Designing a minibinder for a PEP-CTERM protein

The starting design is a helical minibinder of 76 residues, modelled against a PEP-CTERM protein-sorting domain-containing protein from Burkholderiales. All structures and outcomes here come from computation, and none from experiment.

Target sequence: MRQAAPCGPDTMRKTSFAALSAMFLIAGAQAGPIDGAISSHTVRLTGFSNGYAVVDGTTDPWGNIGAGRFSGTLDGASFLTYCTDLSQSFGWNNTYTYTLVANGRSHGFTNAQADLLGRLYTRAGQVQNTDQSVAFQLSVWEIMNDLSPASVTAGNFRLLSGASTQQRGLANTWLAEISQADAARSFNAQRLYSSVAQDFVIFTPVPLEQTITRVPEPGTVSLVALAVAGLLASRRRRH

Starting binder: GLEDVEKQLKKLMKAAKESKGSKKDKKKIKDAAREFMKMMYDAMDGADDEDMKFLKKLFKEAMNNPKIRPYVKGFV

The binder's second helix lies against target strands and loops, with Y41 resting on target F48, Y52, V54, G66 and W92. Its third helix reaches target W92, N93 and N94, and its C-terminal loop runs past target G63, N64 and S89. Each variant makes substitutions in the incumbent, the best binder so far, and is compared with it.

Problem. Binder M13, in the first helix, has no lasting target contact, while loop residue P70 forms a backbone hydrogen bond with target G63. What do M13K and P70G do together?

Solution. The variant is less likely to bind, by the model. K13 stays off the target, G70 loses the bond, and the binder shifts. Glycine may loosen the loop, though either substitution could be responsible.

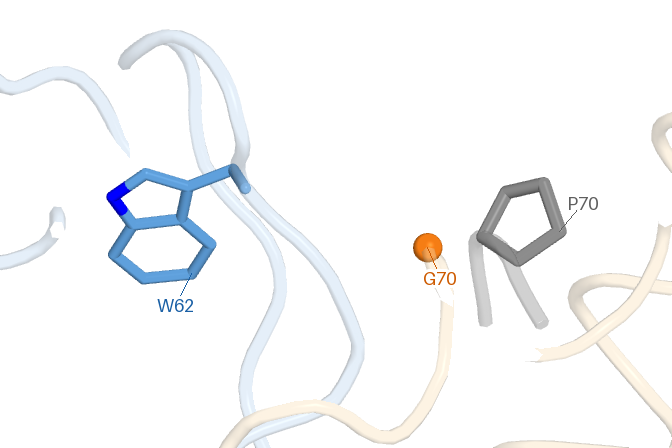
P70G near target W62, with the old side chain gray, the new one orange and target residues blue. Throughout, dashed lines are the polar contacts of just the one model drawn; the discussion ignores those that don't recur across predictions.

Problem. Binder K73, in the same loop, grazes target P61 and W62. How does K73Y fare?

Solution. It is predicted to be deleterious, and the binder cannot be placed reliably. Such faint starting contacts do not explain why.

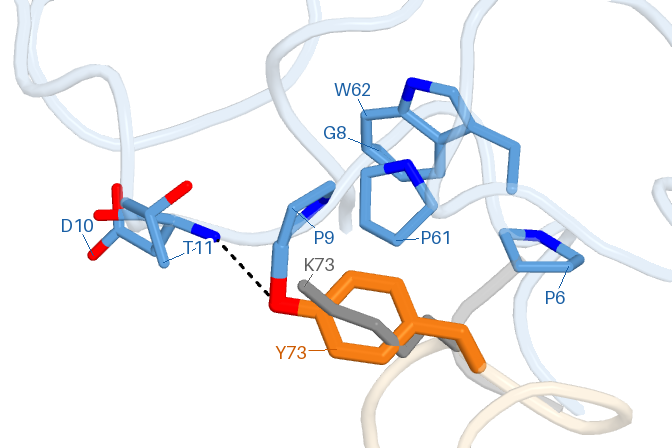
K73Y with target P61, W62 and nearby residues.

Problem. Binder M44, in the second helix, leans on target W92. What follows from M44L?

Solution. The predicted effect is neutral, so the incumbent stays. Leucine keeps the contact and also meets target G47, suggesting that another nonpolar side chain of similar size can serve.

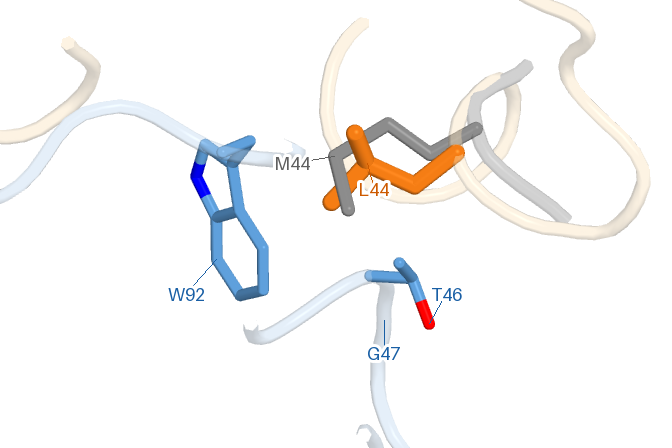
M44L beside target T46, G47 and W92.

Problem. Binder R34, in the second helix, lies against target V54, N64 and S161, hydrogen-bonding to S161 and the V54 backbone. What does R34E do?

Solution. It is predicted to destabilize the complex greatly, leaving no dependable pose. The new negative charge may be unwelcome near target D56.

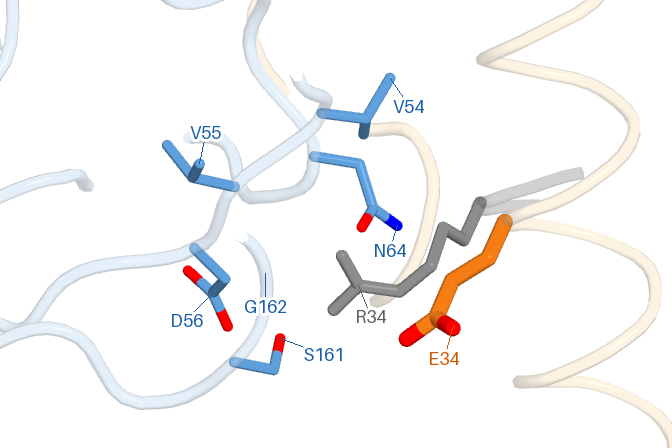
R34E among target V54, D56, N64 and S161.

Problem. Binder P70 bonds through its backbone to target G63. What happens with P70L?

Solution. By the model, this variant is less likely to bind. The binder moves, and leucine only brushes target W62 and G63. Proline's ring may set a loop shape that other residues hold less well.

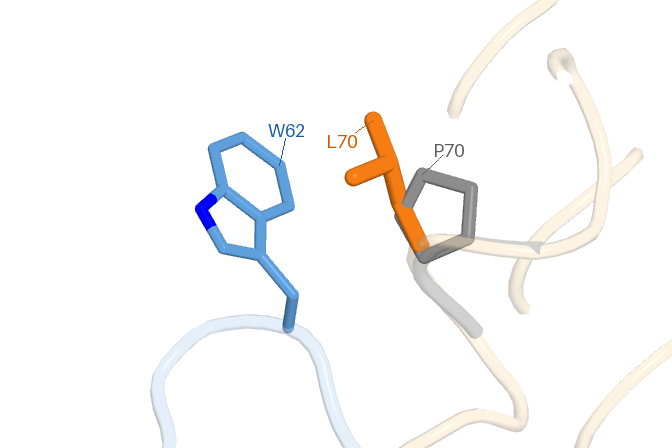
P70L near target W62, with the old binder overlaid on the new pose.

Problem. Binder M37, in the second helix, rests on target N64. What is the effect of M37L?

Solution. It is predicted to stabilize the complex, and the variant becomes the incumbent. Leucine keeps the contact, while binder R34 trades its hydrogen bond to the target V54 backbone for one to N64. A branched, less flexible side chain may fit this spot more snugly.

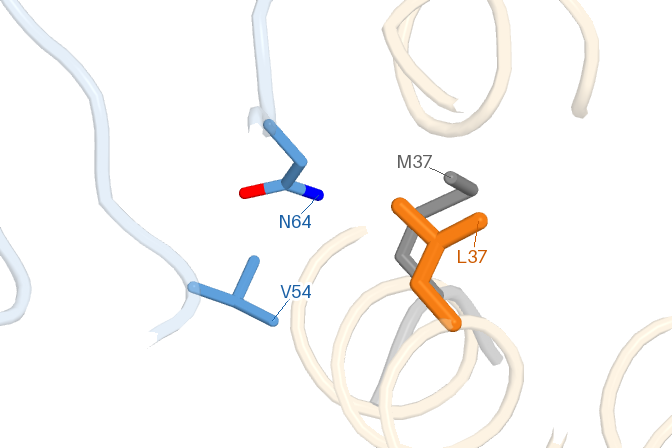
M37L beside target V54 and N64.

Problem. Binder K56, in the third helix, hydrogen-bonds to target N94 and the W92 backbone. In this incumbent, binder K73 lies on target W62 and bonds to the P61 backbone. What comes of K56R with K73D?

Solution. The pair is predicted to be strongly deleterious. R56 merely skims its target neighbors, and D73 has no stable contact. Both positions lose their hydrogen bonds, so either could account for the result.

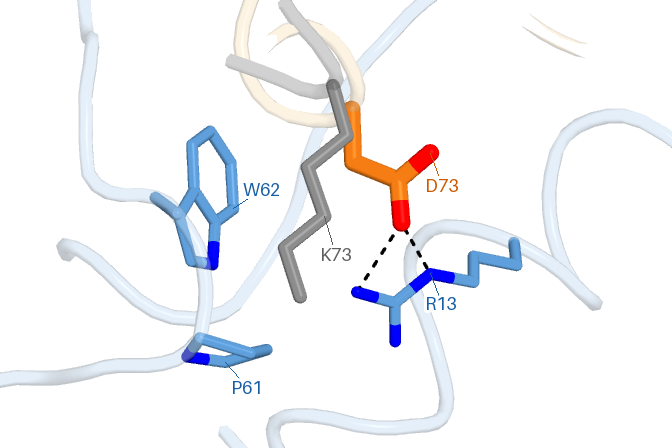
K73D near target R13, P61 and W62.

Problem. At the binder's tail, F75 rests on target W92, while V76 touches target F90 and W92 and bonds to W92 through its backbone. How do F75L and V76I fare?

Solution. The variant is much less likely to bind, by the model. L75 hardly reaches target F90, and I76 keeps only the packing on W92. The lost ring or the lost bond may matter, but the two are not separated.

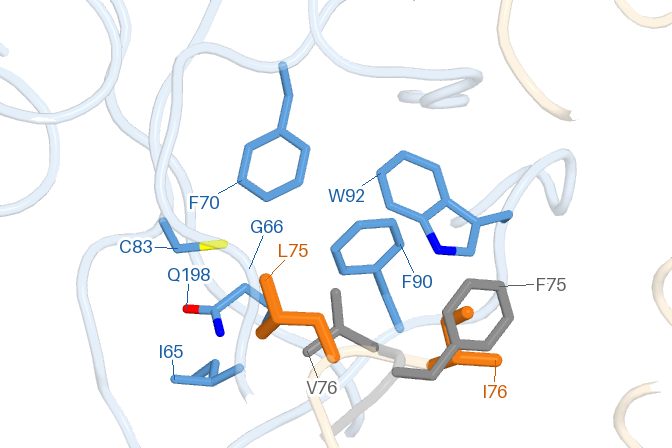
F75L and V76I near target I65, F70, F90 and W92.

Problem. Binder M44 offers a nonpolar surface to target W92. What does M44N change?

Solution. A large destabilization is predicted. Asparagine still touches W92 and hydrogen-bonds to target N93 and the T46 backbone, but the binder shifts and its K56 loses the bonds to target W92 and N94. Since leucine is tolerated, this site probably prefers nonpolar bulk to new polar contacts.

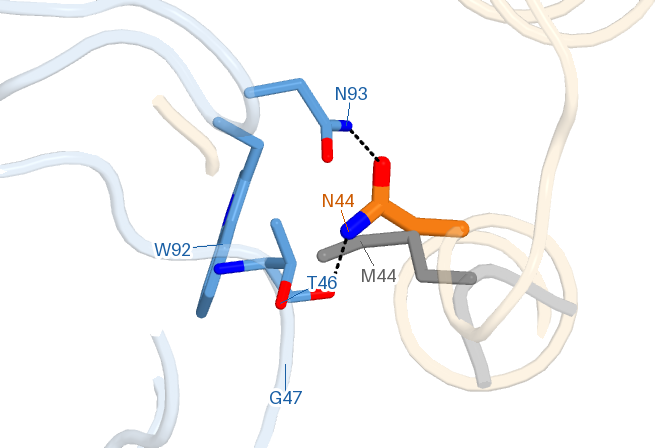
M44N among target T46, G47, W92 and N93.

Problem. Binder V76 lies against target F90 and W92, with a backbone bond to the latter. What does V76Y do?

Solution. It is predicted to be neutral and is not kept. In a shifted pose, tyrosine retains only the packing on W92, while binder K30 gains contact with target D56. These changes may offset each other.

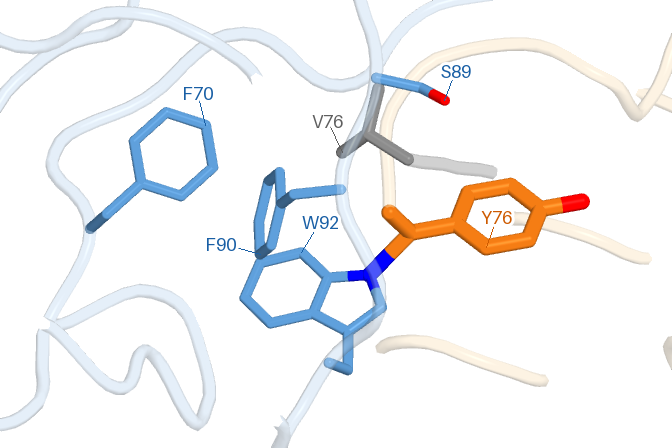
V76Y near target F70, S89, F90 and W92.

Problem. Binder K73 contacts target P61 and W62, and binder F75 sits on target W92. What results from K73Y with F75H?

Solution. Together they are predicted to be beneficial, and both carry forward. The pose shifts, with Y73 against target P61 and S89. H75 nestles among target I65, G66, F70, F90 and W92 and hydrogen-bonds to Q198, while binder K56 and F59 settle on target W92. Histidine's polar ring plausibly suits this mostly nonpolar pocket with a bonding partner. K73Y alone scores as deleterious in the starting design, but F75H is never tried alone, so the credit belongs to the pair.

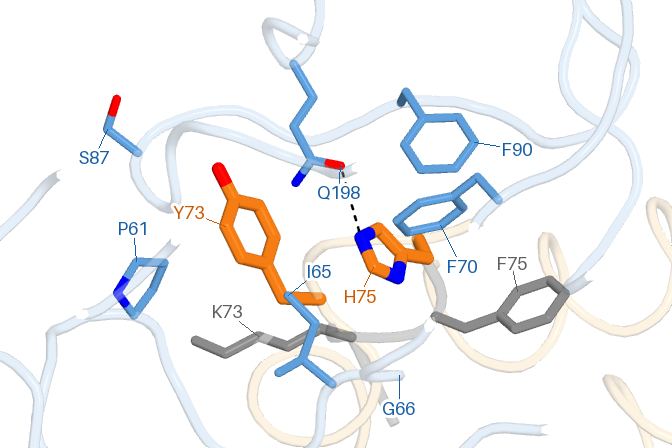
F75H and K73Y with target P61, I65, F70, F90 and Q198.

Problem. Binder L37 now touches both V54 and N64 of the target. What is the effect of L37A?

Solution. The model makes this variant far less likely to bind and gives it no reliable placement. Alanine is probably too short to fill the space against those residues.

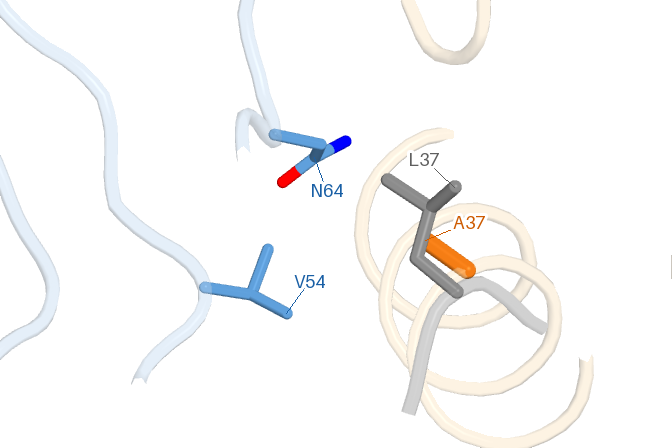
L37A beside target V54 and N64.

Problem. Binder D49, in the third helix, has no persistent contact in this incumbent, and binder V76 now pairs its backbone with that of target F90. How do D49E and V76Y fare?

Solution. They are predicted to stabilize the complex, and both join the incumbent. E49 makes no lasting contact. Y76 keeps the backbone bond and adds packing on target F90 and G91, and binder R34 reaches target V55. The rearranged tail may now suit a tyrosine that was neutral before, although D49E could contribute.

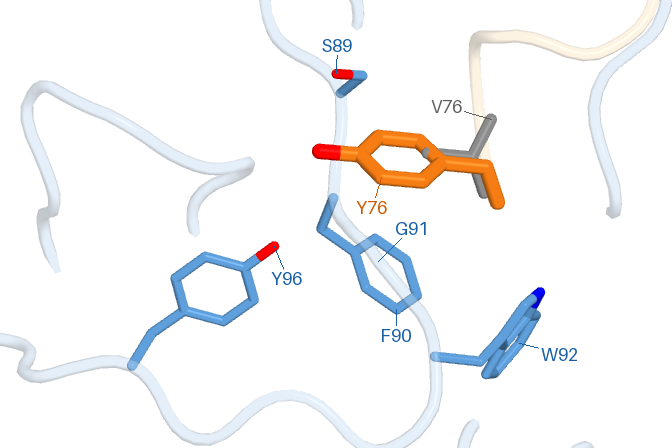
V76Y near target S89, F90, G91 and Y96.

Problem. Binder L37 rests on target V54 and N64, while binder P70 now only grazes target W62 and G63. What do L37N and P70R do?

Solution. The prediction is strongly deleterious, with no trustworthy pose. A polar residue at 37 may spoil the packing, and losing proline may unsettle the loop. Their shares are unknown.

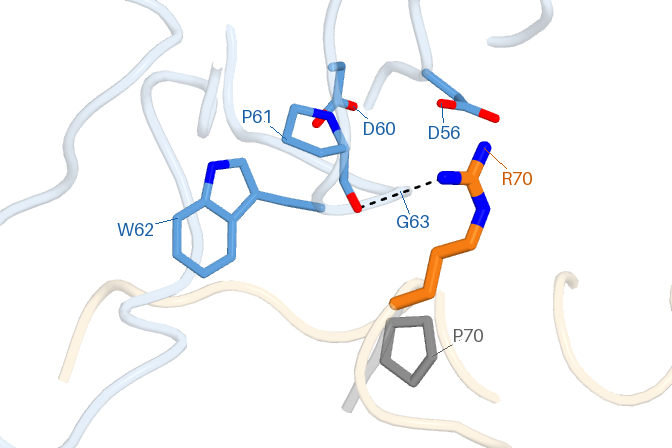
P70R near target D60, P61, W62 and G63.

Problem. Binder Y41 lies on target F48, Y52, V54 and W92, and binder Y76 on target F90 and G91. What follows from Y41K with Y76K?

Solution. The variant is far less likely to bind, by the model, and its position is uncertain. Flexible, charged lysines are presumably poor replacements for rings on these aromatic surfaces, though neither substitution is isolated.

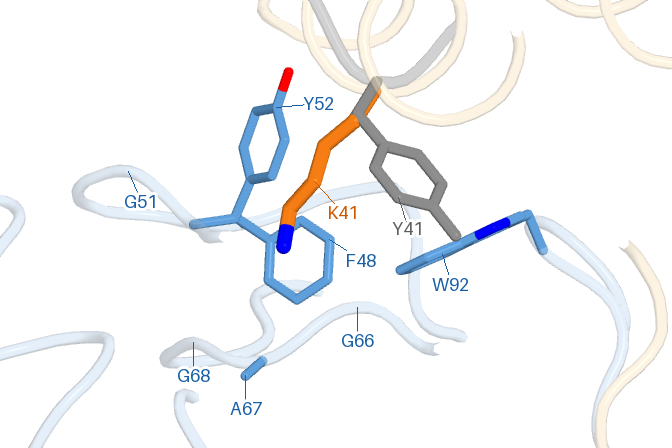
Y41K near target F48, Y52 and W92, with the variant overlaid on the earlier design's pose.

Problem. Binder P70 makes only glancing contact with target W62 and G63. What does P70Y do?

Solution. It is predicted to destabilize the complex severely, and no convincing pose emerges. Every variant replacing this proline fares worse, which points to a role in loop shape more than direct contact.

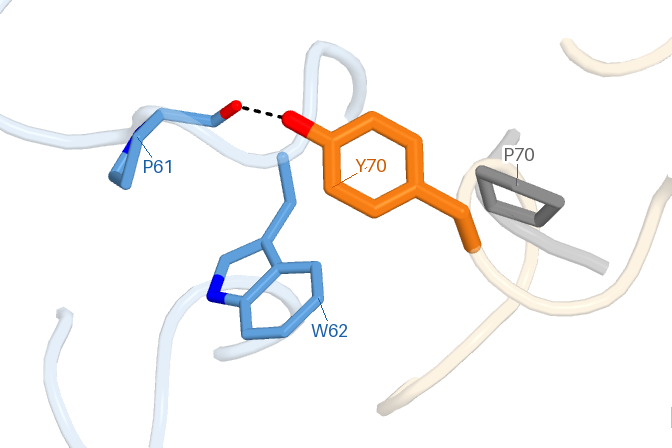
P70Y beside target P61 and W62.

Problem. Binder L37 contacts target V54 and N64, and binder Y76 has packing and a backbone bond with target F90. How do L37M and Y76Q fare?

Solution. The pair is predicted to be highly deleterious, and the model cannot settle on a pose. Restoring methionine undoes an earlier predicted gain, and glutamine removes a ring, so both may contribute.

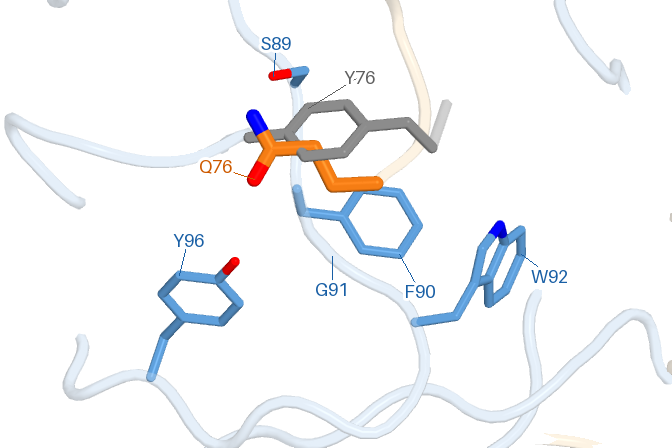
Y76Q near target S89, F90, G91 and Y96.

Problem. Binder R34 lies along target V54, V55 and N64 and hydrogen-bonds to N64 and S161. What is the effect of R34A?

Solution. The predicted effect is neutral, and arginine stays. Alanine scarcely touches the target, but binder K38 gains contact with target V54, and binder P70 and Y71 engage target G63, perhaps compensating. This suggests that the earlier trouble with R34E comes from adding glutamate more than from losing arginine.

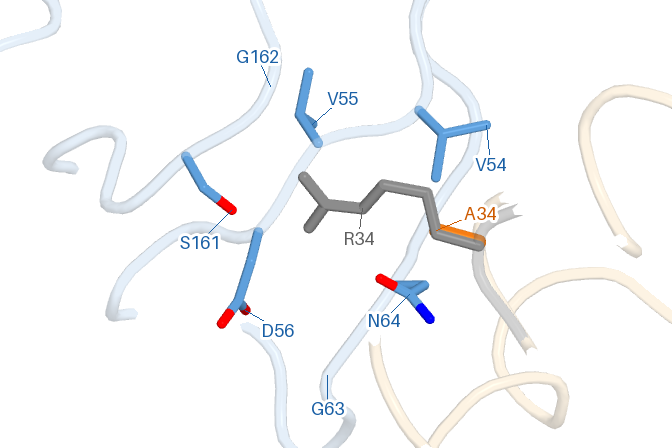
R34A among target V54, V55, N64 and S161.

The best design carries M37L, D49E, K73Y, F75H and V76Y. By the model, it is far more likely to bind than the start, and its interface is predicted with confidence.

Final binder: GLEDVEKQLKKLMKAAKESKGSKKDKKKIKDAAREFLKMMYDAMDGADEEDMKFLKKLFKEAMNNPKIRPYVYGHY

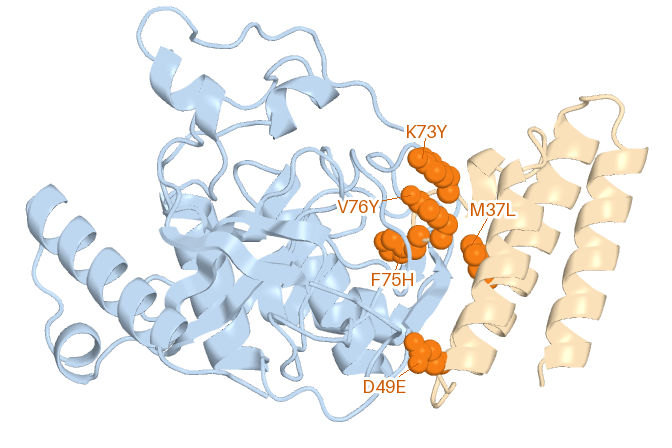
The final complex, with the target pale blue, the binder pale orange and side chains that differ from the start as orange spheres.

The predictions favor a binder that surrounds target W92 with nonpolar surfaces and rings, here Y41, M44, F59 and H75, with K56 bonding to the target backbone. Binder position 44 takes methionine or leucine, and position 37 does best with leucine against target V54 and N64. Binder Y41 also covers target F48 and Y52, though it is only ever replaced as part of a pair.

In the binder's tail, the predictions favor proline at 70, histidine at 75 reaching target Q198 in combination with tyrosine at 73, and then tyrosine at 76 along target F90 and G91, a gain seen alongside D49E. Binder position 34 accepts arginine or alanine. The model disfavors glutamate at 34, alanine at 37, asparagine at 44, every tested replacement of P70, and the paired lysines at 41 and 76.